# Shaping a nanobody against an XRE family regulator

The starting design is a nanobody (VHH) with no reliably predicted position on its target, an XRE family transcriptional regulator from Massilia. All structures and outcomes here are computed predictions, and none has been tested by experiment.

The target sequence, which may be one domain of the protein: MSTTTTDRKFVTIDVNNPAYNVGELLDTVMAKLAVKNDAALSRELGVSPTIVSNIRNVKVALSAAMMIRIHDVADMSITTIRSFLIAPPK

The starting design: EVQLVESGGGLVQPGRSLTLSCAASGSISSNRLMGWYRQAPGKQRELVAAITIGVTIYADSVKGRFTISRDNAKNSIYLQMNSLRPEDTALYYCARSGGSKGGSLYWGQGTQVTVSS

Structure prediction before any mutation:
Amino acid sequence: MSTTTTDRKFVTIDVNNPAYNVGELLDTVMAKLAVKNDAALSRELGVSPTIVSNIRNVKVALSAAMMIRIHDVADMSITTIRSFLIAPPK
Amino acid sequence: EVQLVESGGGLVQPGRSLTLSCAASGSISSNRLMGWYRQAPGKQRELVAAITIGVTIYADSVKGRFTISRDNAKNSIYLQMNSLRPEDTALYYCARSGGSKGGSLYWGQGTQVTVSS
Repeated sequence: MSTTTTDRKFVTIDVNNPAYNVGELLDTVMAKLAVKNDAALSRELGVSPTIVSNIRNVKVALSAAMMIRIHDVADMSITTIRSFLIAPPK
Repeated sequence: EVQLVESGGGLVQPGRSLTLSCAASGSISSNRLMGWYRQAPGKQRELVAAITIGVTIYADSVKGRFTISRDNAKNSIYLQMNSLRPEDTALYYCARSGGSKGGSLYWGQGTQVTVSS
């Protein structure tokens, strides 16, 4: 059974892909915000420390809502944020 | 376990320039955050500049005077420091992120920059 779902707006985030470097994204955001740890990062993003920990430890994928929070709080383009999470175009 | 080695520090007069270099002993991914921190005597270590793919970050005190750059082929970052001031006097450290823990940085041993008349 072949089911085709094509949606260039929703590039699938694969947390097992070697290009998935969410830890580097979070460290970059921390540097931009001049905060020193994930607890401080969570306060800047307005989320619980558990959410940040789960994202860093890859217990959950980085959500679109969290990408928007990072974009707004850290003044990072969505294109830049996604560059940490998906393979670069060929 | 990538080692970081800084070089290029020295004694210079105010208004002069220096270039710091940091070489990594192995390959570092282009999206790995790398940067320069500095610590003056009696002060806390502070971020000077950092770079990763698509992002450069500068402390307000150095904007317009310092430029960070990266040469991935040489596994190196550089800090061009222009218009140096006495308050830029510090031990300058190269650093890279670990990615696995928030705020965890791996440091070089540092290179001294002294700006004095």

Residues are numbered sequentially along each chain, not by an antibody scheme. Each design is made from the best one so far, called the working design, and compared with it.

## The CDR1 and CDR3 loops

What happens on mutating the binder's Asn31 to Ser, in CDR1? The predicted effect is neutral, and Asn31 stays. One small polar side chain replaces another, and neither version settles into a dependable position on the target.

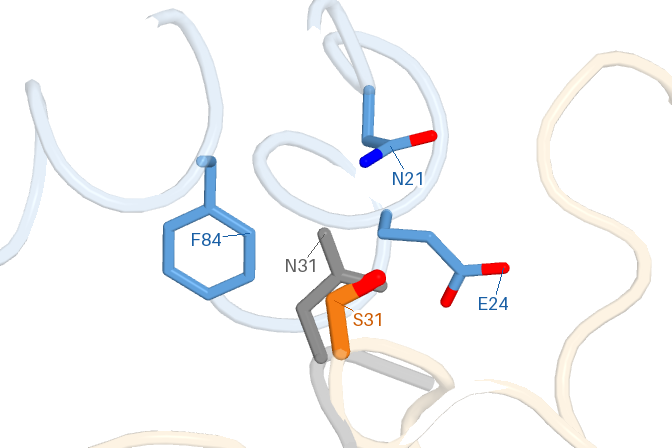
Asn31 to Ser, with the old side chain in gray, the new one in orange, and target residues Asn21, Glu24 and Phe84 in blue. The close-ups each come from a single predicted structure, whose polar contacts are dashed; the text follows the consensus of the predictions, so the two can differ.

How does Lys101 to Ala, in CDR3, fare? It is predicted to be tolerated but brings no gain, so it is not kept. With or without this long, positively charged side chain, the binder's placement is uncertain.

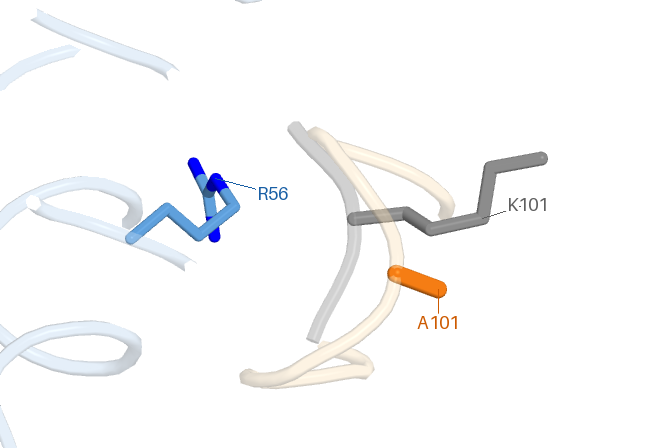
Lys101 to Ala, shown with the target's Arg56.

What does Leu33 to Arg do in CDR1? It is expected to reduce affinity, and Leu33 remains. A hydrophobic side chain becomes a charged one, but there are no trustworthy contacts to explain the decline.

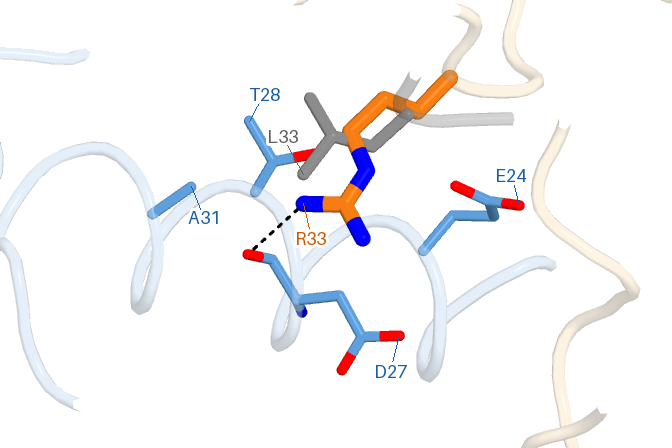
Leu33 to Arg, shown with the target's Glu24, Asp27, Thr28 and Ala31.

What about Asn31 to Lys, in the same loop? This mutation is predicted to stabilize the complex greatly, and it enters the working design. The previously unplaced binder now docks in a defined way. Lys31 hydrogen-bonds to the target's Asn21 and to the backbone of Ala19, Ser83, Phe84 and Ile86, while lying against Asn21, Glu24 and Phe84. Lysine carries a charged amino group on a long, flexible stalk, so it probably reaches backbone oxygens that asparagine and serine cannot.

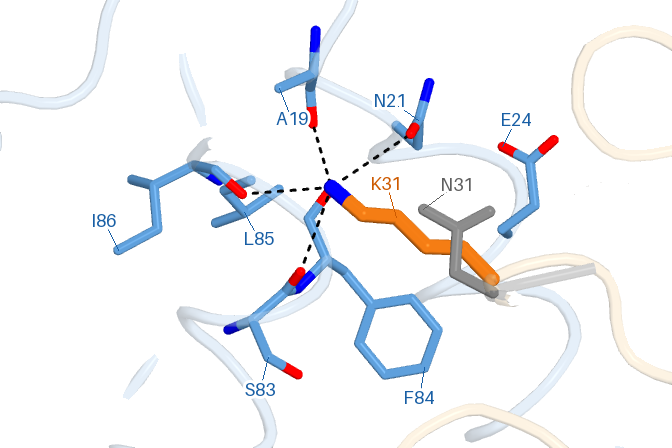
Asn31 to Lys, shown with target residues including Ala19, Asn21, Ser83, Phe84 and Ile86.

What follows from changing Lys31 to Gln? The predicted effect is strongly negative, so lysine stays. Glutamine still bonds to the target's Asn21 and the backbone of Ala19 and Ser83, but loses the contacts with Glu24, Phe84 and Ile86. A new bond from the binder's Leu33 backbone to the target's Glu24 does not compensate. This suggests that lysine's charge or reach matters in this arrangement.

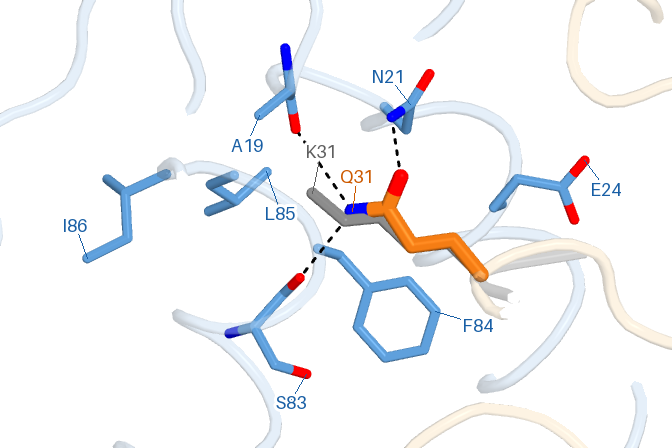
Lys31 to Gln, shown with target residues including Ala19, Asn21, Ser83, Phe84 and Ile86.

## CDR2 beside the target's helices

How does the complex respond to Ile53 to Ser, in CDR2? The mutation is expected to enhance affinity and is carried forward. Isoleucine rests against the target's Ser83 and Phe84, whereas serine hydrogen-bonds to Glu24 through both its backbone and its hydroxyl, a good partner for a carboxylate.

The binder also shifts. Its Leu33 settles against the target's Asp27, Thr28 and Ala31, while its Lys31 releases the backbone of Ala19, Ser83 and Phe84. The gain may therefore reflect the new seating as well as serine's own bonds.

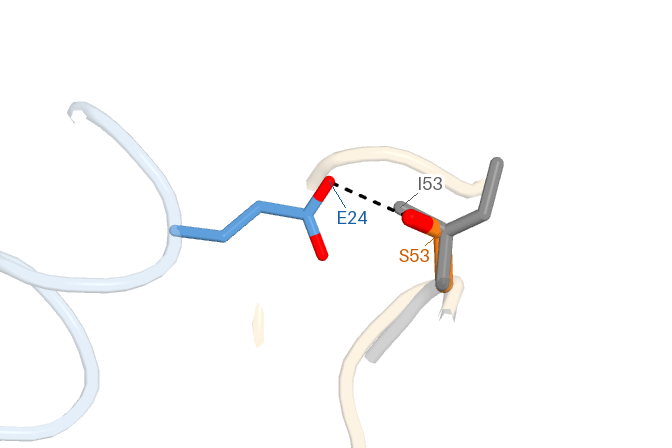
Ile53 to Ser, shown with the target's Glu24 and the old binder laid onto the new pose.

## The glycine-rich stretch of CDR3

What is the effect of Gly103 to Tyr? It is predicted to be severely damaging and is dropped. The backbone of Gly103 hydrogen-bonds to both the backbone and side chain of the target's Asp38. With tyrosine, the binder can no longer be placed reliably. Such a close backbone approach may leave no room for a ring.

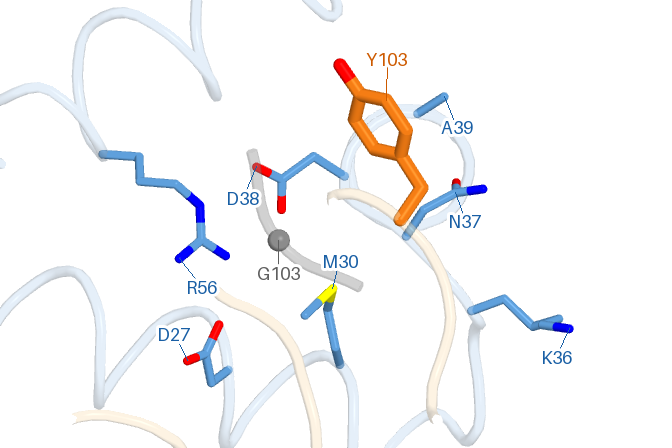
Gly103 to Tyr, laid onto the earlier design's pose, with target residues including Asp27, Met30, Asp38 and Arg56.

And Gly103 to Trp? This is predicted to destabilize the complex greatly, so glycine stays. The arrangement that bonds to the target's Asp38 again gives way to uncertain docking. Both aromatic results fit either a lack of space or a need for backbone angles that glycine adopts most easily.

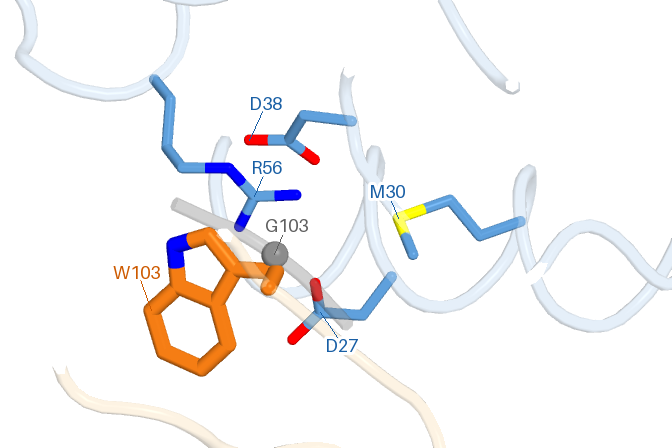
Gly103 to Trp, shown with the target's Asp27, Met30, Asp38 and Arg56.

What does Gly102 to Ala do, one residue earlier? It is expected to reduce affinity sharply and is not kept. Both residues only graze the target's Asp38 and Arg56. Elsewhere, the binder's Val55 gains contact with the target's Thr80, and its Thr52 loses a hydrogen bond to Glu24. The local contacts do not explain so large an effect, though the loop may need glycine's flexibility.

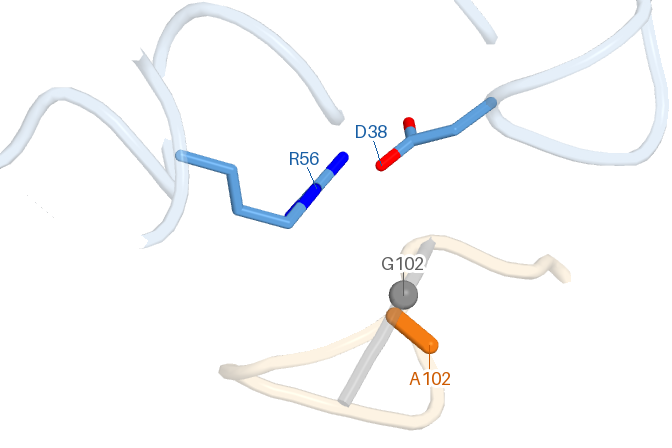
Gly102 to Ala, shown with the target's Asp38 and Arg56.

How does Ser104 to Pro compare with the working design? Its predicted effect is strongly negative, and serine is retained. Ser104 makes only glancing contact with the target's Met30, Lys36 and Asn37, yet proline leaves the binder without a dependable position. Proline restricts the backbone and removes its amide hydrogen, which could disturb the bonding of the neighboring residues.

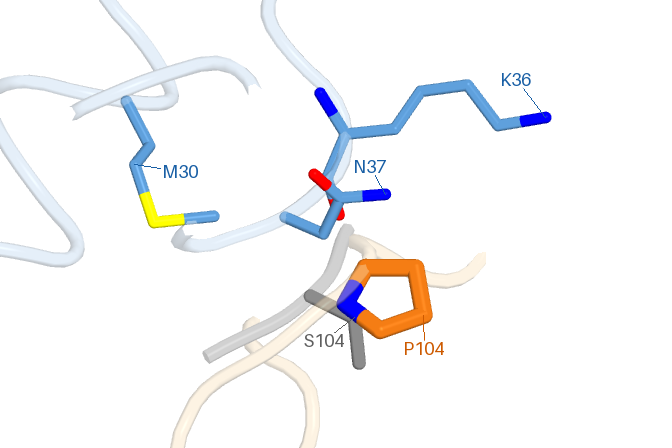
Ser104 to Pro, shown with the target's Met30, Lys36 and Asn37.

## CDR2 and the base of CDR3

What comes of Thr52 to Asp, in CDR2? It is predicted to be highly damaging, so threonine stays. Thr52 hydrogen-bonds to the target's Glu24 and sits against both Glu24 and Phe84. With aspartate the binder docks differently, and residue 52 instead touches the target's Ile78 and bonds to its backbone. Repulsion between aspartate and the likewise negative Glu24 is a plausible cause.

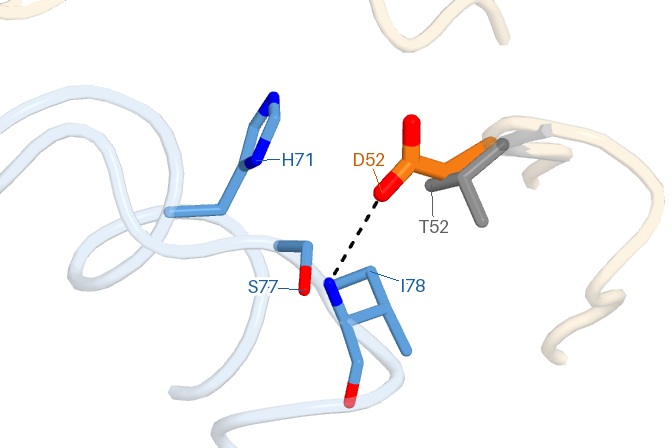
Thr52 to Asp, shown with the target's His71, Ser77 and Ile78 and the old binder laid onto the new pose.

What happens with Leu105 to Phe, in CDR3? The mutation is predicted to destabilize the complex and is set aside. Leucine nestles against the target's Met30 and Ala31 and forms a backbone-to-backbone hydrogen bond with Lys36. Phenylalanine keeps the packing but loses that bond. Also lost are hydrogen bonds from the binder's Thr52 and Gly103 to the side chains of the target's Glu24 and Asp38, respectively, and contact between the binder's Trp107 and Lys36. Fitting the larger ring seems to unsettle other parts of the interface.

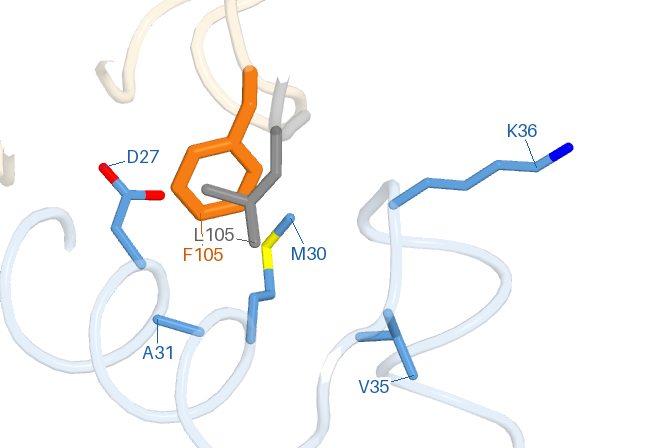
Leu105 to Phe, shown with the target's Asp27, Met30, Ala31, Val35 and Lys36.

What about Leu105 to Ile? The predicted effect is negative, and leucine remains. Isoleucine preserves the backbone bond to the target's Lys36 and the contact with Met30, but no longer meets Ala31. The binder's Thr52 also comes away from the target's Phe84. Leucine and isoleucine are the same size but branch differently, so shape probably matters here.

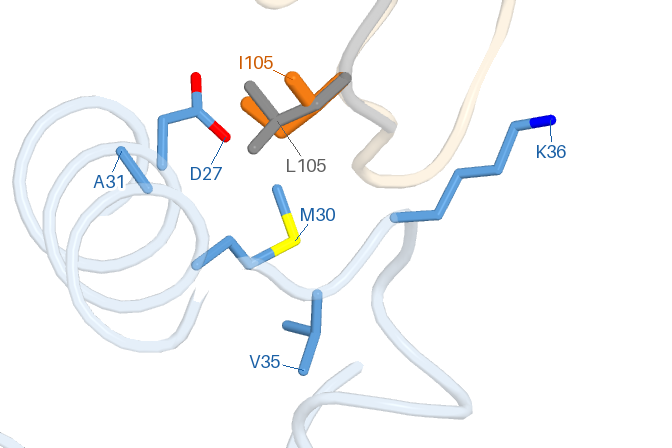
Leu105 to Ile, shown with the target's Asp27, Met30, Ala31, Val35 and Lys36.

How does Gly54 to Val, in CDR2, fare? It is predicted to be advantageous and joins the working design. Glycine only brushes the target's Glu24, while valine lies against Ser83 and Phe84, the patch once contacted by the binder's Ile53. Covering that aromatic surface with a hydrophobic side chain likely helps.

Other contacts rearrange. The binder's Lys101 gains packing and a backbone bond with the target's Arg56, and its Gly103 trades a bond to the Asp38 side chain for one to Asp27. The binder's Ile57 leaves the target's Thr28, and its Thr52 loses the hydrogen bond to Glu24, which therefore appears dispensable.

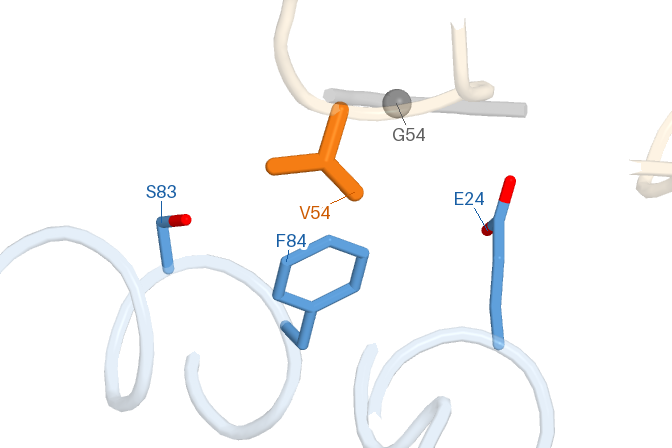
Gly54 to Val, shown with the target's Glu24, Ser83 and Phe84.

With Val54 in place, what does Leu105 to Phe do? It is again expected to reduce affinity, and the working design is unchanged. The ring touches the target's Met30 but gives up leucine's contact with Ala31 and the backbone bond to Lys36. In the binder's framework, Tyr37 loses its hold on the target's Ala31 and Ala34, and Leu47 parts from Lys32. These losses apparently outweigh new contacts from the binder's Lys31 to the target's Pro18 backbone and from its Ile57 to Lys32.

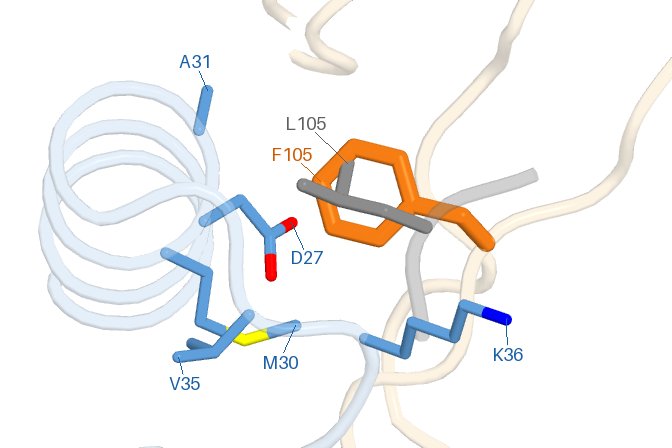
Leu105 to Phe, drawn with target residues Asp27, Met30, Ala31, Val35 and Lys36.

What happens when Ser97 to Gly and Leu105 to Phe are made together in CDR3? The pair is predicted to stabilize the complex, and both are kept. Ser97 presses against the target's Asp27, whereas glycine hardly reaches it. Phe105 now lies against Asp27 as well as Met30, without leucine's links to Ala31 and Lys36. The backbones of the binder's Lys31 and Leu33 gain bonds to the target's Asn21 and Glu24, respectively, and its Ile57 meets Lys32. The binder's Leu33 and Tyr37 lose contact with the target's Ala31.

Phe105 alone is unfavorable in the same working design, so Gly97 makes the difference when the ring is present, perhaps by clearing room beside Asp27. Gly97 is not tried alone, so whether the ring adds anything of its own is unknown.

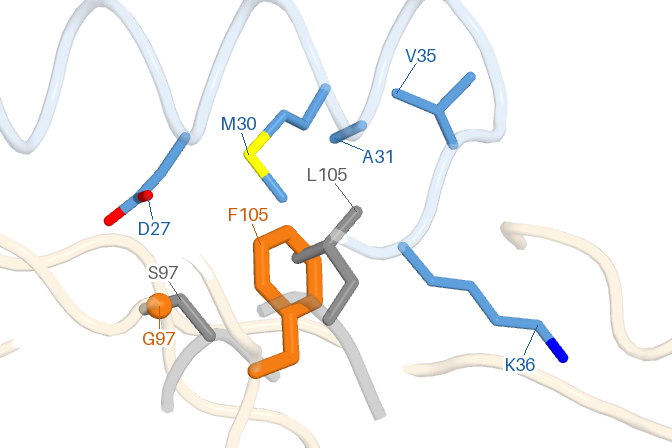
Ser97 to Gly with Leu105 to Phe, shown with the target's Asp27, Met30, Ala31, Val35 and Lys36.

## The whole interface

The best design overall combines Asn31 to Lys, Ile53 to Ser, Gly54 to Val, Ser97 to Gly and Leu105 to Phe. Its interface is modelled with confidence, and its predicted improvement over the start is large.

Its sequence: EVQLVESGGGLVQPGRSLTLSCAASGSISSKRLMGWYRQAPGKQRELVAAITSVVTIYADSVKGRFTISRDNAKNSIYLQMNSLRPEDTALYYCARGGGSKGGSFYWGQGTQVTVSS

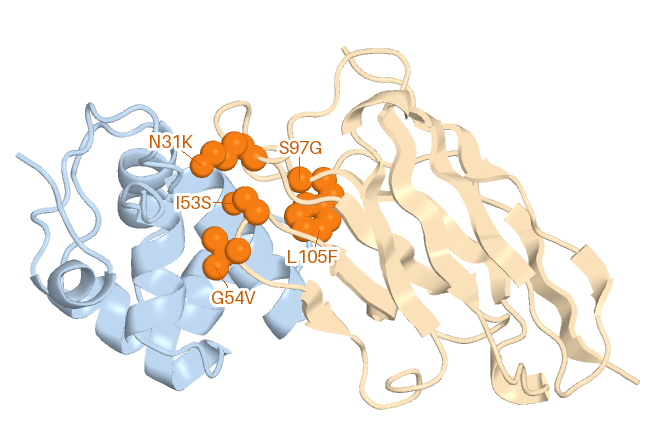
The whole final complex, with the target in pale blue, the binder in pale orange, and side chains that differ from the start as orange spheres.

The predictions favor a binder that offers hydrogen bonds to the target's acidic Glu24, Asp27 and Asp38 and covers the hydrophobic surfaces of Met30 and Phe84.

In CDR1, they favor lysine at position 31, where it first gives a defined docking, although in the final complex its remaining contact is a backbone bond to the target's Asn21. Leucine at 33 lies on the target's Asp27 and Thr28 and bonds to Glu24 through its backbone. In CDR2, they favor uncharged threonine at 52, a small hydrogen-bond donor at 53 for Glu24, and a compact hydrophobic residue at 54 for Ser83 and Phe84. The binder's Ile57 and framework Leu47 add packing against the target's Lys32 and Ala31, respectively.

CDR3 works mainly through its backbone, with glycines 98, 99, 102 and 103 together bonding to the target's Asp27, Arg56 and Asp38. Position 105 supplies a hydrophobic side chain for Met30, either leucine or, when 97 is glycine, phenylalanine.

The predictions disfavor glutamine in place of Lys31, arginine at 33, aspartate at 52, alanine at 102, bulky rings at 103 and proline at 104. At 105, they disfavor both isoleucine and phenylalanine while serine occupies position 97.